# Shaping a minibinder against a RuvABC endonuclease subunit

The surface this binder covers has two adjoining parts: a helix that mixes acidic and nonpolar side chains, and a stretch of sheet with aromatic and small polar residues. Lysines lie around its edges. It belongs to the endonuclease subunit of the Holliday junction resolvasome RuvABC from Methylobacteriaceae.

Target sequence: MALPKILALDLATRLGWACGSPDGEPTYGSKLLPSTGPEIGRFGDAYDEWLLDMITLENPALVVFEAPFVSGTGNANTARKLMGLCWQTELACYRRQIRCMEHGNTSVKKLFAGSGRAEKHEMIAAAQRHGWNPKDDHAADALGLWACAVHEKAPKYSRLKLGALGAVRAA

Starting minibinder, 75 residues: MSYEALAGLSPEELIRAIERAFSELGEERFERLYRNNPKFRGIYEIFSRRARRGSRDPDAYRRILYRLSQLLEAQ

Predicted complex (target, then binder):
């Protein structure tokens, strides 16, 4: 019997997602949420529909998310939309008795790509070293978050153990 | 069927494949699965809602087809 699934979400207007059992291979991708201008309710409704469908299709036991960066110089509508994604994720999980956790961006980059300053291409390259083929950095970030969640919650199945990287360092 | 193998299909191709998978079950098997399998029911309801709204989101239909195929292979 497969272990319970982990759903990892890199929250943004183009969000990344990765989902799978710790002992299996994840599926992954990205989703561009609609441009709604000042209609924050329409934006939230689109995310809510997507998230609830994802939960129905994947049936995760744990959702981990990385909060979006909110610039101090950005406009208020963007800030409300991005923080709303966090709140909506927590609420959906609460209502369904699914464990929900937030993760920091810097710690994911450090654990997954080897540097807390990892850039987009470095996150994609890290995912490729694990045999994954994300089409963009959003999916790669979500894969990194998923791998970190596996490392923390099911360390026996961690992809982040040095054994997978030991040949590179032994040279 | 791998998830990546579905990446090249258009929304229209994905919708047709999903419709074919449902229709090929026949009425009796469809009813049995719908009544007795909450995951099958959820997949069908998600597909029906999105199709009724005219959605052309290929990622949504790709995920629906992928999970439907896995469920049917396990039956």
């Amino acid at each position: 019997m497969a272990l319970p699934k982990i759903l990892a979400l890199d929250l943004a207007t183009r969000l990344g997602w990765a989902c799978g059992s710790p002992d299996g291979e994840p599926t992954y991708g990205s989703k561009l949420l609609p441009s709604t201008g000042p209609e924050i309710g329409r934006f939230g409704d689109a995310y809510d529909e997507w998230l609830l469908d994802m939960i129905t299709l994947e049936n995760p036991a744990l959702v981990v998310f990385e909060a979006p960066f909110v610039s101090g110089t950005g406009n208020a509508n963007t800030a409300r939309k991005l923080m709303g994604l966090c709140w909506q994720t927590e609420l959906a999980c609460y209502r369904r008795q699914i464990r929900c956790m937030e993760h920091g961006n810097t710690s994911v980059k450090k654990l997954f790509a080897g540097s807390g300053r990892a850039e987009k291409h470095e996150m994609i390259a890290a995912a490729q070293r694990h045999g994954w083929n994300p089409k963009d950095d959003h999916a790669a970030d979500a894969l990194g978050l998923w791998a970190c969640a596996v490392h923390e919650k099911a360390p026996k199945y961690s992809r982040l153990k040095l054994g997978a990287l030991g040949a590179v360092r032994a040279a | 069927m791998s998830y990546e193998a579905l990446a090249g299909l258009s929304p229209e191709e994905l919708i047709r494949a999903i419709e074919r998978a449902f229709s090929e079950l026949g009425e009796e098997r469809f009813e049995r699965l719908y009544r007795n399998n909450p995951k099958f029911r959820g997949i069908y309801e998600i597909f029906s809602r999105r199709a009724r709204r005219g959605s052309r989101d290929p990622d949504a239909y790709r995920r629906i087809l992928y999970r439907l195929s896995q469920l049917l292979e396990a039956q």

All the structures and binding effects described here are computed, and none is measured.

At the start, binder helix 3 lies against the target helix at Glu49, Asp53, Thr56 and Leu57. Binder helix 4 reaches both that helix and the sheet, while a loop near the binder's N-terminus meets target Trp17, Thr27 and Tyr28. Each trial applies one or more swaps to the running best and is compared with it.

## Binder helices 3 and 4 along the target helix

What does K39R do in binder helix 3?

Prediction: The modelled interaction is about as strong as before, so the starting design remains the running best. Binder Arg39 adds hydrogen bonds to the backbone of target Thr56 and Leu57. Like the lysine, however, it puts a positive charge near target Lys5, which may limit any benefit.

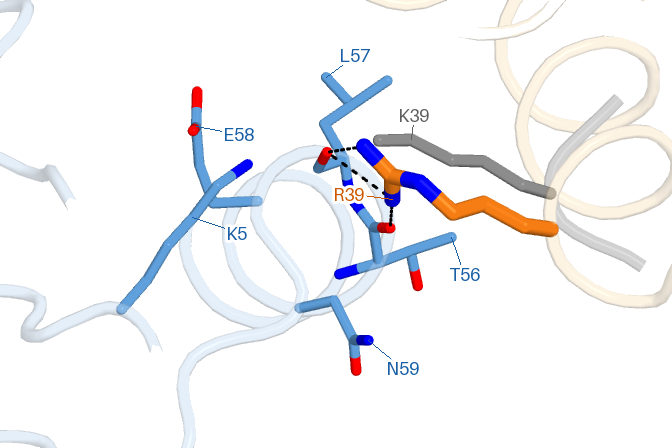
K39R near target Lys5, Thr56 and Leu57, with the old side chain gray, the new one orange and target residues blue. Only one of the repeated predictions is pictured each time, with dashes for its possible hydrogen bonds; the text goes by what most predictions agree on, which may be fewer bonds.

How does R53K, further along that helix, fare?

Prediction: Predicted affinity holds level, and the swap is not kept. Arginine and lysine at binder position 53 each form a salt bridge with target Glu49, so either positive group seems to serve.

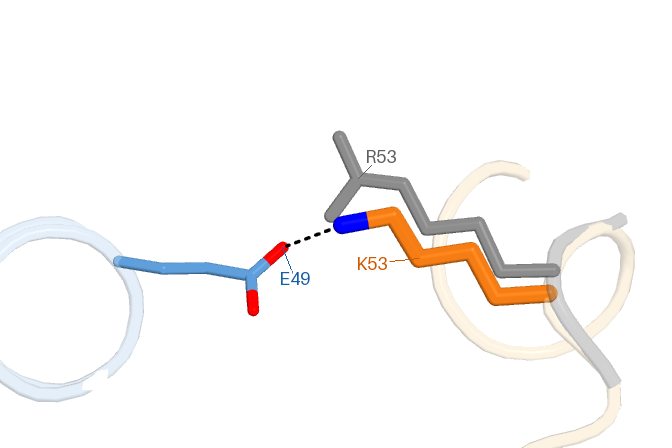
R53K beside target Glu49.

What follows from R63M+R67H in binder helix 4?

Prediction: The pair comes out ahead in the prediction and becomes the running best. Binder Arg63 rests against target Trp17 and Met54, while Met63 keeps only the Met54 contact in this model. Binder Arg67 pairs with target Glu58 but sits near the like charge of target Lys5. His67 instead fits against target Leu57 and Glu58, hydrogen bonding to Glu58 and to the Leu57 backbone.

Less positive charge may suit this partly nonpolar patch beside a lysine, though neither swap can be credited alone.

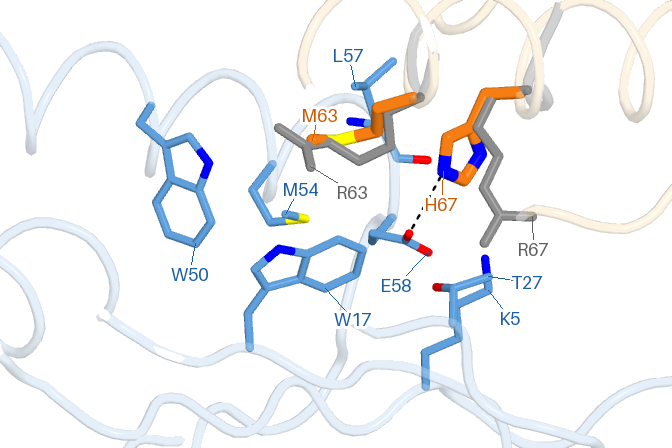
R63M+R67H among target Lys5, Trp17, Met54, Leu57 and Glu58.

What is the effect of R49L in binder helix 3?

Prediction: Predicted affinity falls sharply, and the arginine stays. Binder Arg49 lies along target Glu49 and forms salt bridges with it and with target Asp53. Leucine, shorter and uncharged, makes no lasting contact with this acidic patch.

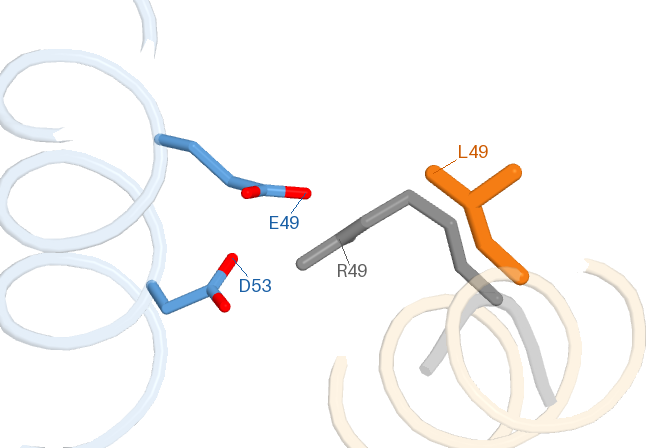
R49L opposite target Glu49 and Asp53.

## The binder's N-terminal loop and the target sheet

How does Y3W affect the design?

Prediction: The modelled interaction gets stronger, and Trp3 joins the running best. Binder Tyr3 leans on target Trp17 and Thr27. Tryptophan keeps those contacts, extends to target Tyr28 and hydrogen bonds to its backbone. The larger ring system probably helps by covering more of the sheet, and it also offers an NH donor.

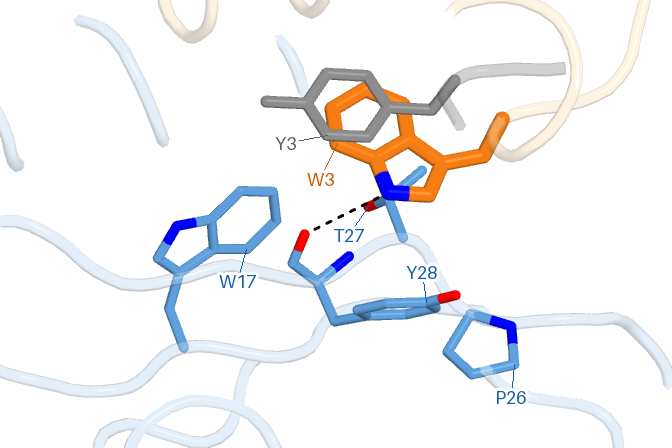
Y3W against target Trp17, Thr27 and Tyr28.

## The middle of binder helix 3 and the turn into helix 4

What happens with I46V in binder helix 3?

Prediction: The calculation disfavors this swap, and it is dropped. Binder Val46 touches the same target residues as isoleucine, Asp53, Thr56 and Leu57, and binder Ile64 gains contact with Leu57. The contacts alone do not explain the decline, though the smaller valine may fill the space less well.

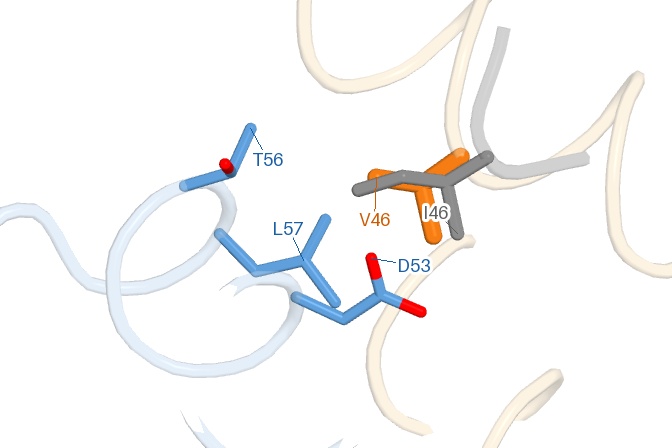
I46V beside target Asp53, Thr56 and Leu57.

What does D57S do in the loop before binder helix 4?

Prediction: Computed binding is essentially unchanged, so the aspartate is retained. Binder Asp57 forms a salt bridge with target Lys31 in the starting model but only grazes it in the running best. Serine has no steady partner, and so marginal a contact appears to cost little when lost.

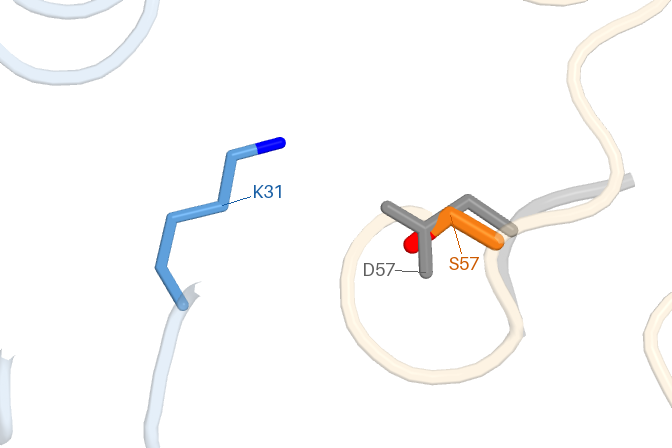
D57S near target Lys31.

How does D59N, early in binder helix 4, turn out?

Prediction: It finishes about even in the prediction and is not carried forward. Binder Asp59 just brushes target Ser30, and Asn59 brushes target Gly29 and Ser30. Neither short side chain engages the strand firmly. Elsewhere, binder Arg50 comes near the like charge of target Lys31.

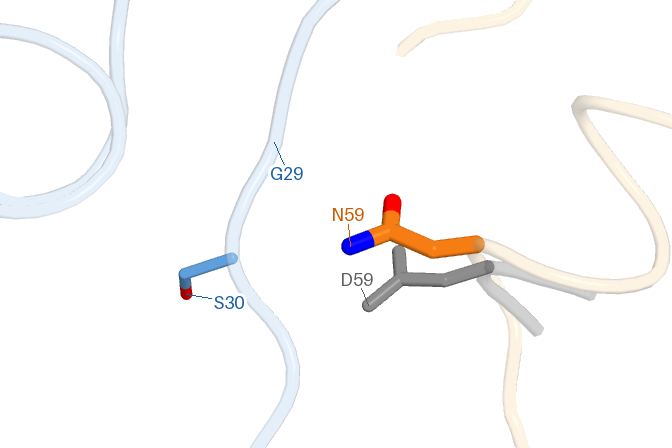
D59N next to target Gly29 and Ser30.

What comes of G42V+I46L in binder helix 3?

Prediction: The modelled interaction gets much weaker, and both swaps are discarded. Binder Val42 presses against target Thr56, which glycine hardly reaches, while binder Leu46 keeps target Asp53 and Leu57 but loses Thr56. Binder Arg49 also stops lying against target Glu49, and binder His67 loses its bond to the target Leu57 backbone.

Binder Lys39 moves clear of target Lys5, but that evidently does not compensate. Added bulk at 42, different branching at 46, or both may shift the helix.

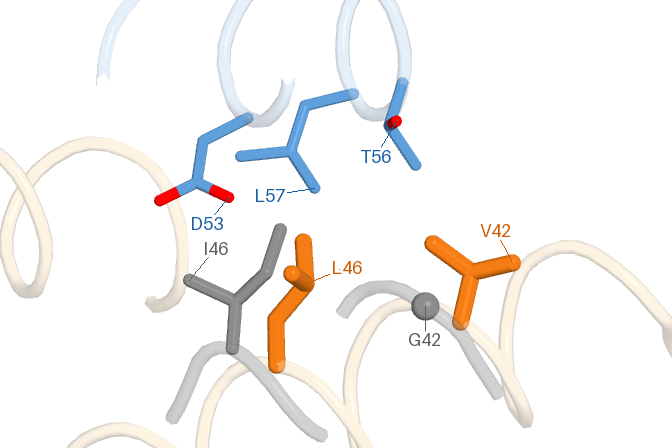
G42V+I46L facing target Asp53, Thr56 and Leu57.

How does the design respond to I46K?

Prediction: This swap is predicted to diminish binding greatly, so Ile46 stays. Binder Lys46 still touches target Thr56 and Leu57 and forms a salt bridge with target Asp53. Meanwhile binder Arg49 loses its hold on target Glu49 and Asp53. The lysine may compete with its neighbor, gaining an ion pair at the cost of an existing network.

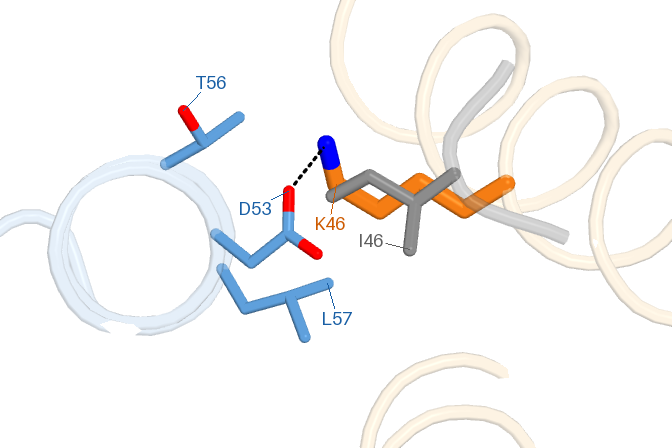
I46K with target Asp53, Thr56 and Leu57.

## The sheet around target Trp17

What does W3H+D59Y do across the sheet?

Prediction: The pair comes out far behind in the prediction and is set aside. Binder His3 keeps target Trp17 and Thr27 but loses tryptophan's contact and backbone bond with Tyr28. Binder Tyr59 reaches further than aspartate, lying against target Ser30 and Lys31 and hydrogen bonding to target Arg14.

Binder Arg50 gains a salt bridge with target Glu49, but binder Glu4 loses its bond to target Tyr28, and binder Lys39 and His67 each lose an interaction with target Leu57. Such scattered changes suggest a shifted pose that cannot be assigned to either swap.

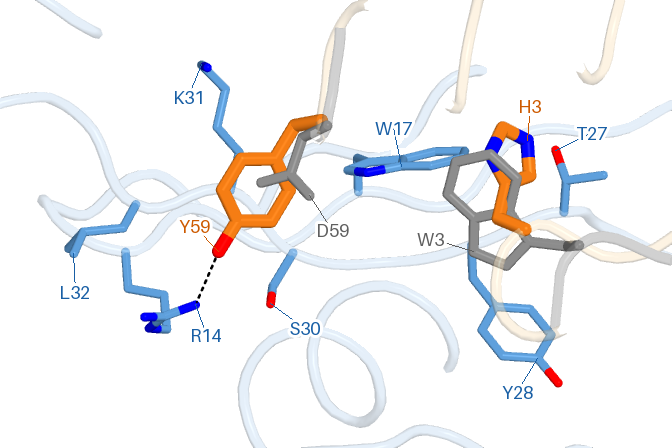
W3H+D59Y near target Arg14, Trp17, Tyr28, Ser30 and Lys31, with the old binder laid onto the new pose.

Where does E4A+M63F leave the design?

Prediction: Predicted affinity falls, and the running best stands. Binder Ala4 cannot make the hydrogen bond that Glu4 forms with target Tyr28. Binder Met63 now nestles among target Trp17, Met54, Leu57 and Glu58, and Phe63 meets the same residues. Binder Ile43 gains contact with target Leu57, while binder Arg50 approaches the positive target Lys31. The lost bond, the rigid ring or both could be responsible.

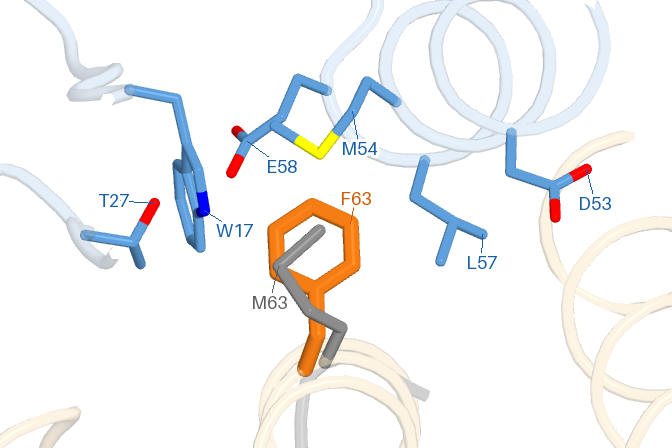
M63F among target Trp17, Met54, Leu57 and Glu58.

## The helix face around target Asp53

What is the result of I46P?

Prediction: The calculation strongly disfavors it, and it is not kept. Of isoleucine's target partners, binder Pro46 retains Asp53 and loses Thr56 and Leu57. Binder Lys39 also comes away from Leu57. Proline lacks the backbone NH that a helix uses for hydrogen bonding, so it may distort helix 3 as well.

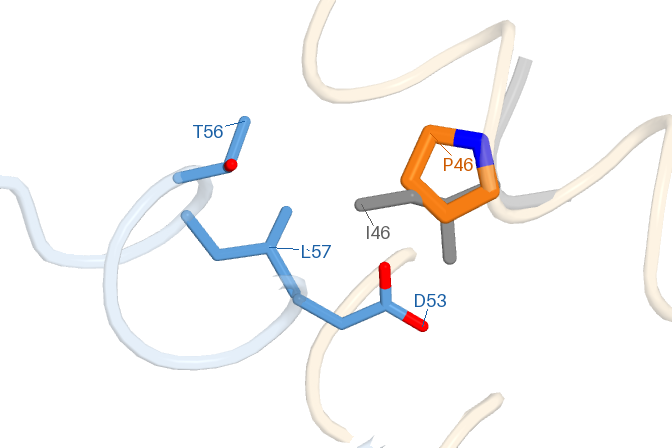
I46P opposite target Asp53, Thr56 and Leu57.

How does R49E fare, a turn along the same helix?

Prediction: The modelled interaction gets weaker, so Arg49 remains. The binder's new glutamate finds no stable contact, and the salt bridges to target Glu49 and Asp53 disappear, as does the contact of binder Lys39 with target Leu57. Together with R49L, this suggests the site prefers a positive side chain. The contacts do not explain why glutamate costs less than leucine.

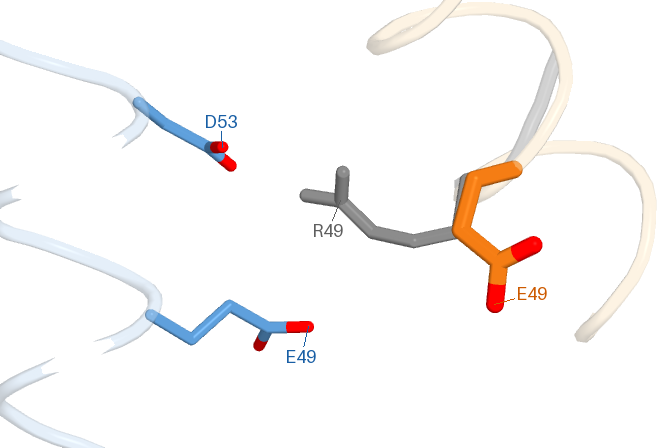
R49E facing target Glu49 and Asp53.

## Binder helix 4, the N-terminal loop and their neighbors

What happens with D59E in binder helix 4?

Prediction: Predicted affinity rises, and Glu59 enters the running best. Where binder Asp59 only skims target Ser30, Glu59 lies against target Trp17 and Gly29, hydrogen bonds to Trp17 and the Ser30 backbone, and forms a salt bridge with target Lys135. The charge is unchanged, so the extra methylene probably brings the carboxylate to partners that aspartate and asparagine are too short to engage.

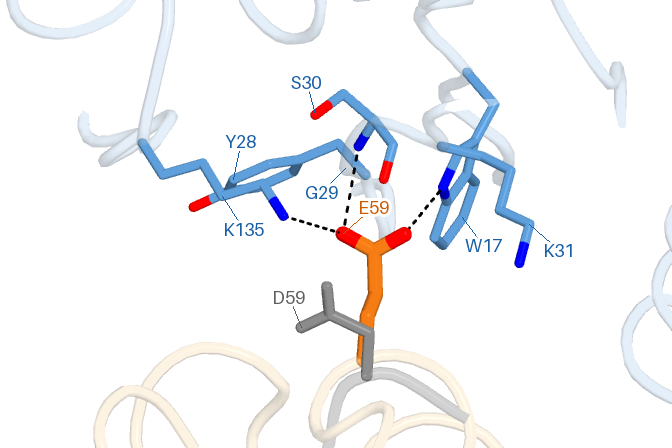
D59E among target Trp17, Gly29, Ser30 and Lys135.

What follows from W3L+H67F?

Prediction: Together the swaps are predicted to diminish binding markedly, and neither is adopted. Binder Leu3 touches only target Thr27, giving up Trp17 and Tyr28. Binder Phe67 still sits against target Leu57 and Glu58, but its ring cannot make histidine's hydrogen bonds. Binder Glu59 also loses its close fit with target Trp17 and Gly29 and its bond to the Ser30 backbone. Either swap could contribute to the decline.

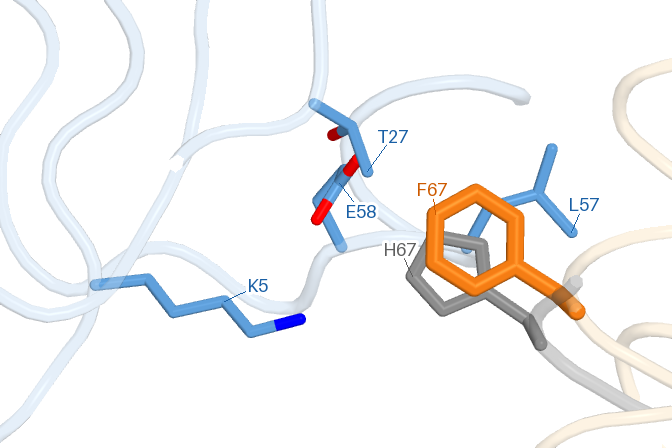
H67F near target Lys5, Leu57 and Glu58.

How does E4Y+M63T turn out?

Prediction: Predicted affinity falls steeply, leaving the running best in place. Binder Tyr4 rests on target Tyr28 without glutamate's hydrogen bond. The short binder Thr63 reaches only target Leu57, losing Trp17, Met54 and Glu58. Also gone are the bond from binder Trp3 to the target Tyr28 backbone and the salt bridge from binder Glu59 to target Lys135. An underfilled patch and lost polar contacts are both plausible causes.

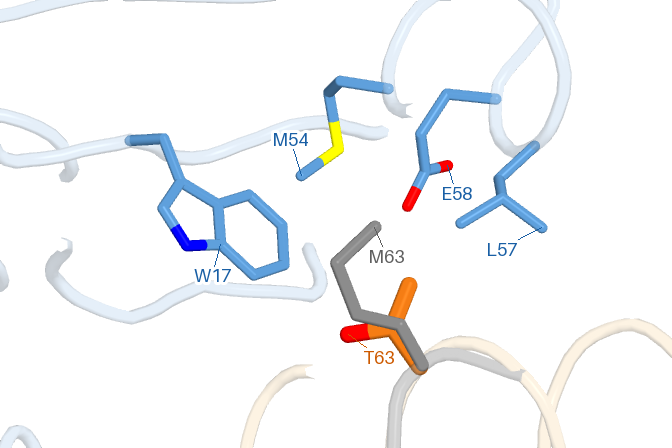
M63T with target Trp17, Met54, Leu57 and Glu58.

What is the effect of W3V+K39E?

Prediction: This pair lands far behind in the prediction and is not retained. Binder Val3 keeps target Thr27 but not Trp17 or Tyr28. In the running best, binder Lys39 lies against target Leu57 and hydrogen bonds to its backbone, whereas Glu39 makes no persistent contact. Binder Glu59 again loosens from target Trp17, Gly29 and Ser30. Every trial that removes Trp3 does much worse, which suggests it matters, although each includes a second swap.

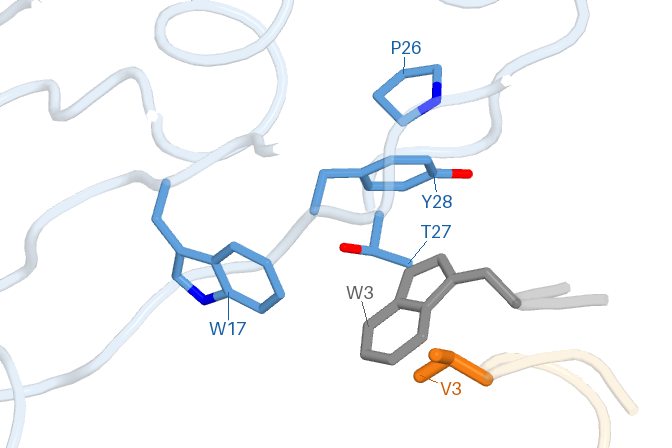
W3V beside target Trp17, Thr27 and Tyr28.

## The whole interface

The overall best design carries Y3W+D59E+R63M+R67H. It comes out far ahead of the start in the prediction, and its interface is modelled with confidence.

Final sequence: MSWEALAGLSPEELIRAIERAFSELGEERFERLYRNNPKFRGIYEIFSRRARRGSRDPEAYRMILYHLSQLLEAQ

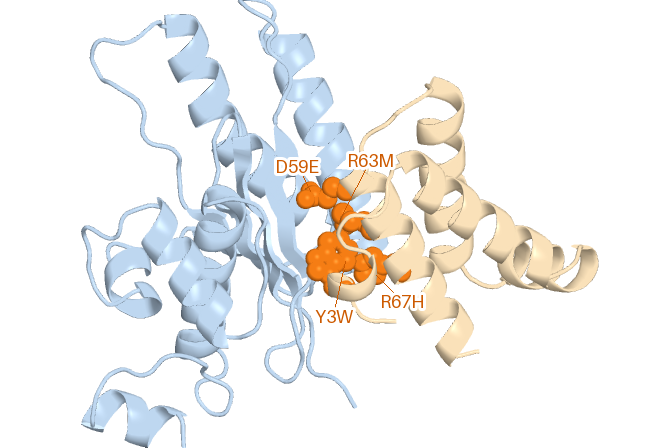
The final complex, with the target pale blue, the binder pale orange and side chains that differ from the start as orange spheres.

What does this target want from a binder?

Along the target helix, the predictions favor isoleucine at binder position 46, seated on target Asp53, Thr56 and Leu57, and arginine at 49, bridging target Glu49 and Asp53. Binder Arg50 and Arg53 add salt bridges to the same acidic patch, and lysine does about as well at 53. Near target Leu57, binder position 39 accepts lysine or arginine.

On the sheet, the calculation favors tryptophan at binder position 3, large enough to reach target Tyr28, and glutamate at 59, long enough to reach target Trp17 and Lys135. Flexible, nonpolar Met63 and hydrogen-bonding His67 on the binder are favored as a pair. Binder Glu4 bonds to target Tyr28, though its contribution is never isolated, and binder position 57 tolerates serine.

The predictions argue against valine, lysine or proline at binder position 46, and against leucine or glutamate at 49. With less certainty, because the swaps come in pairs, they also discourage valine at 42 together with leucine at 46, smaller side chains at 3, an acid at 39, phenylalanine or threonine at 63, and giving up the hydrogen bonds at 4 and 67.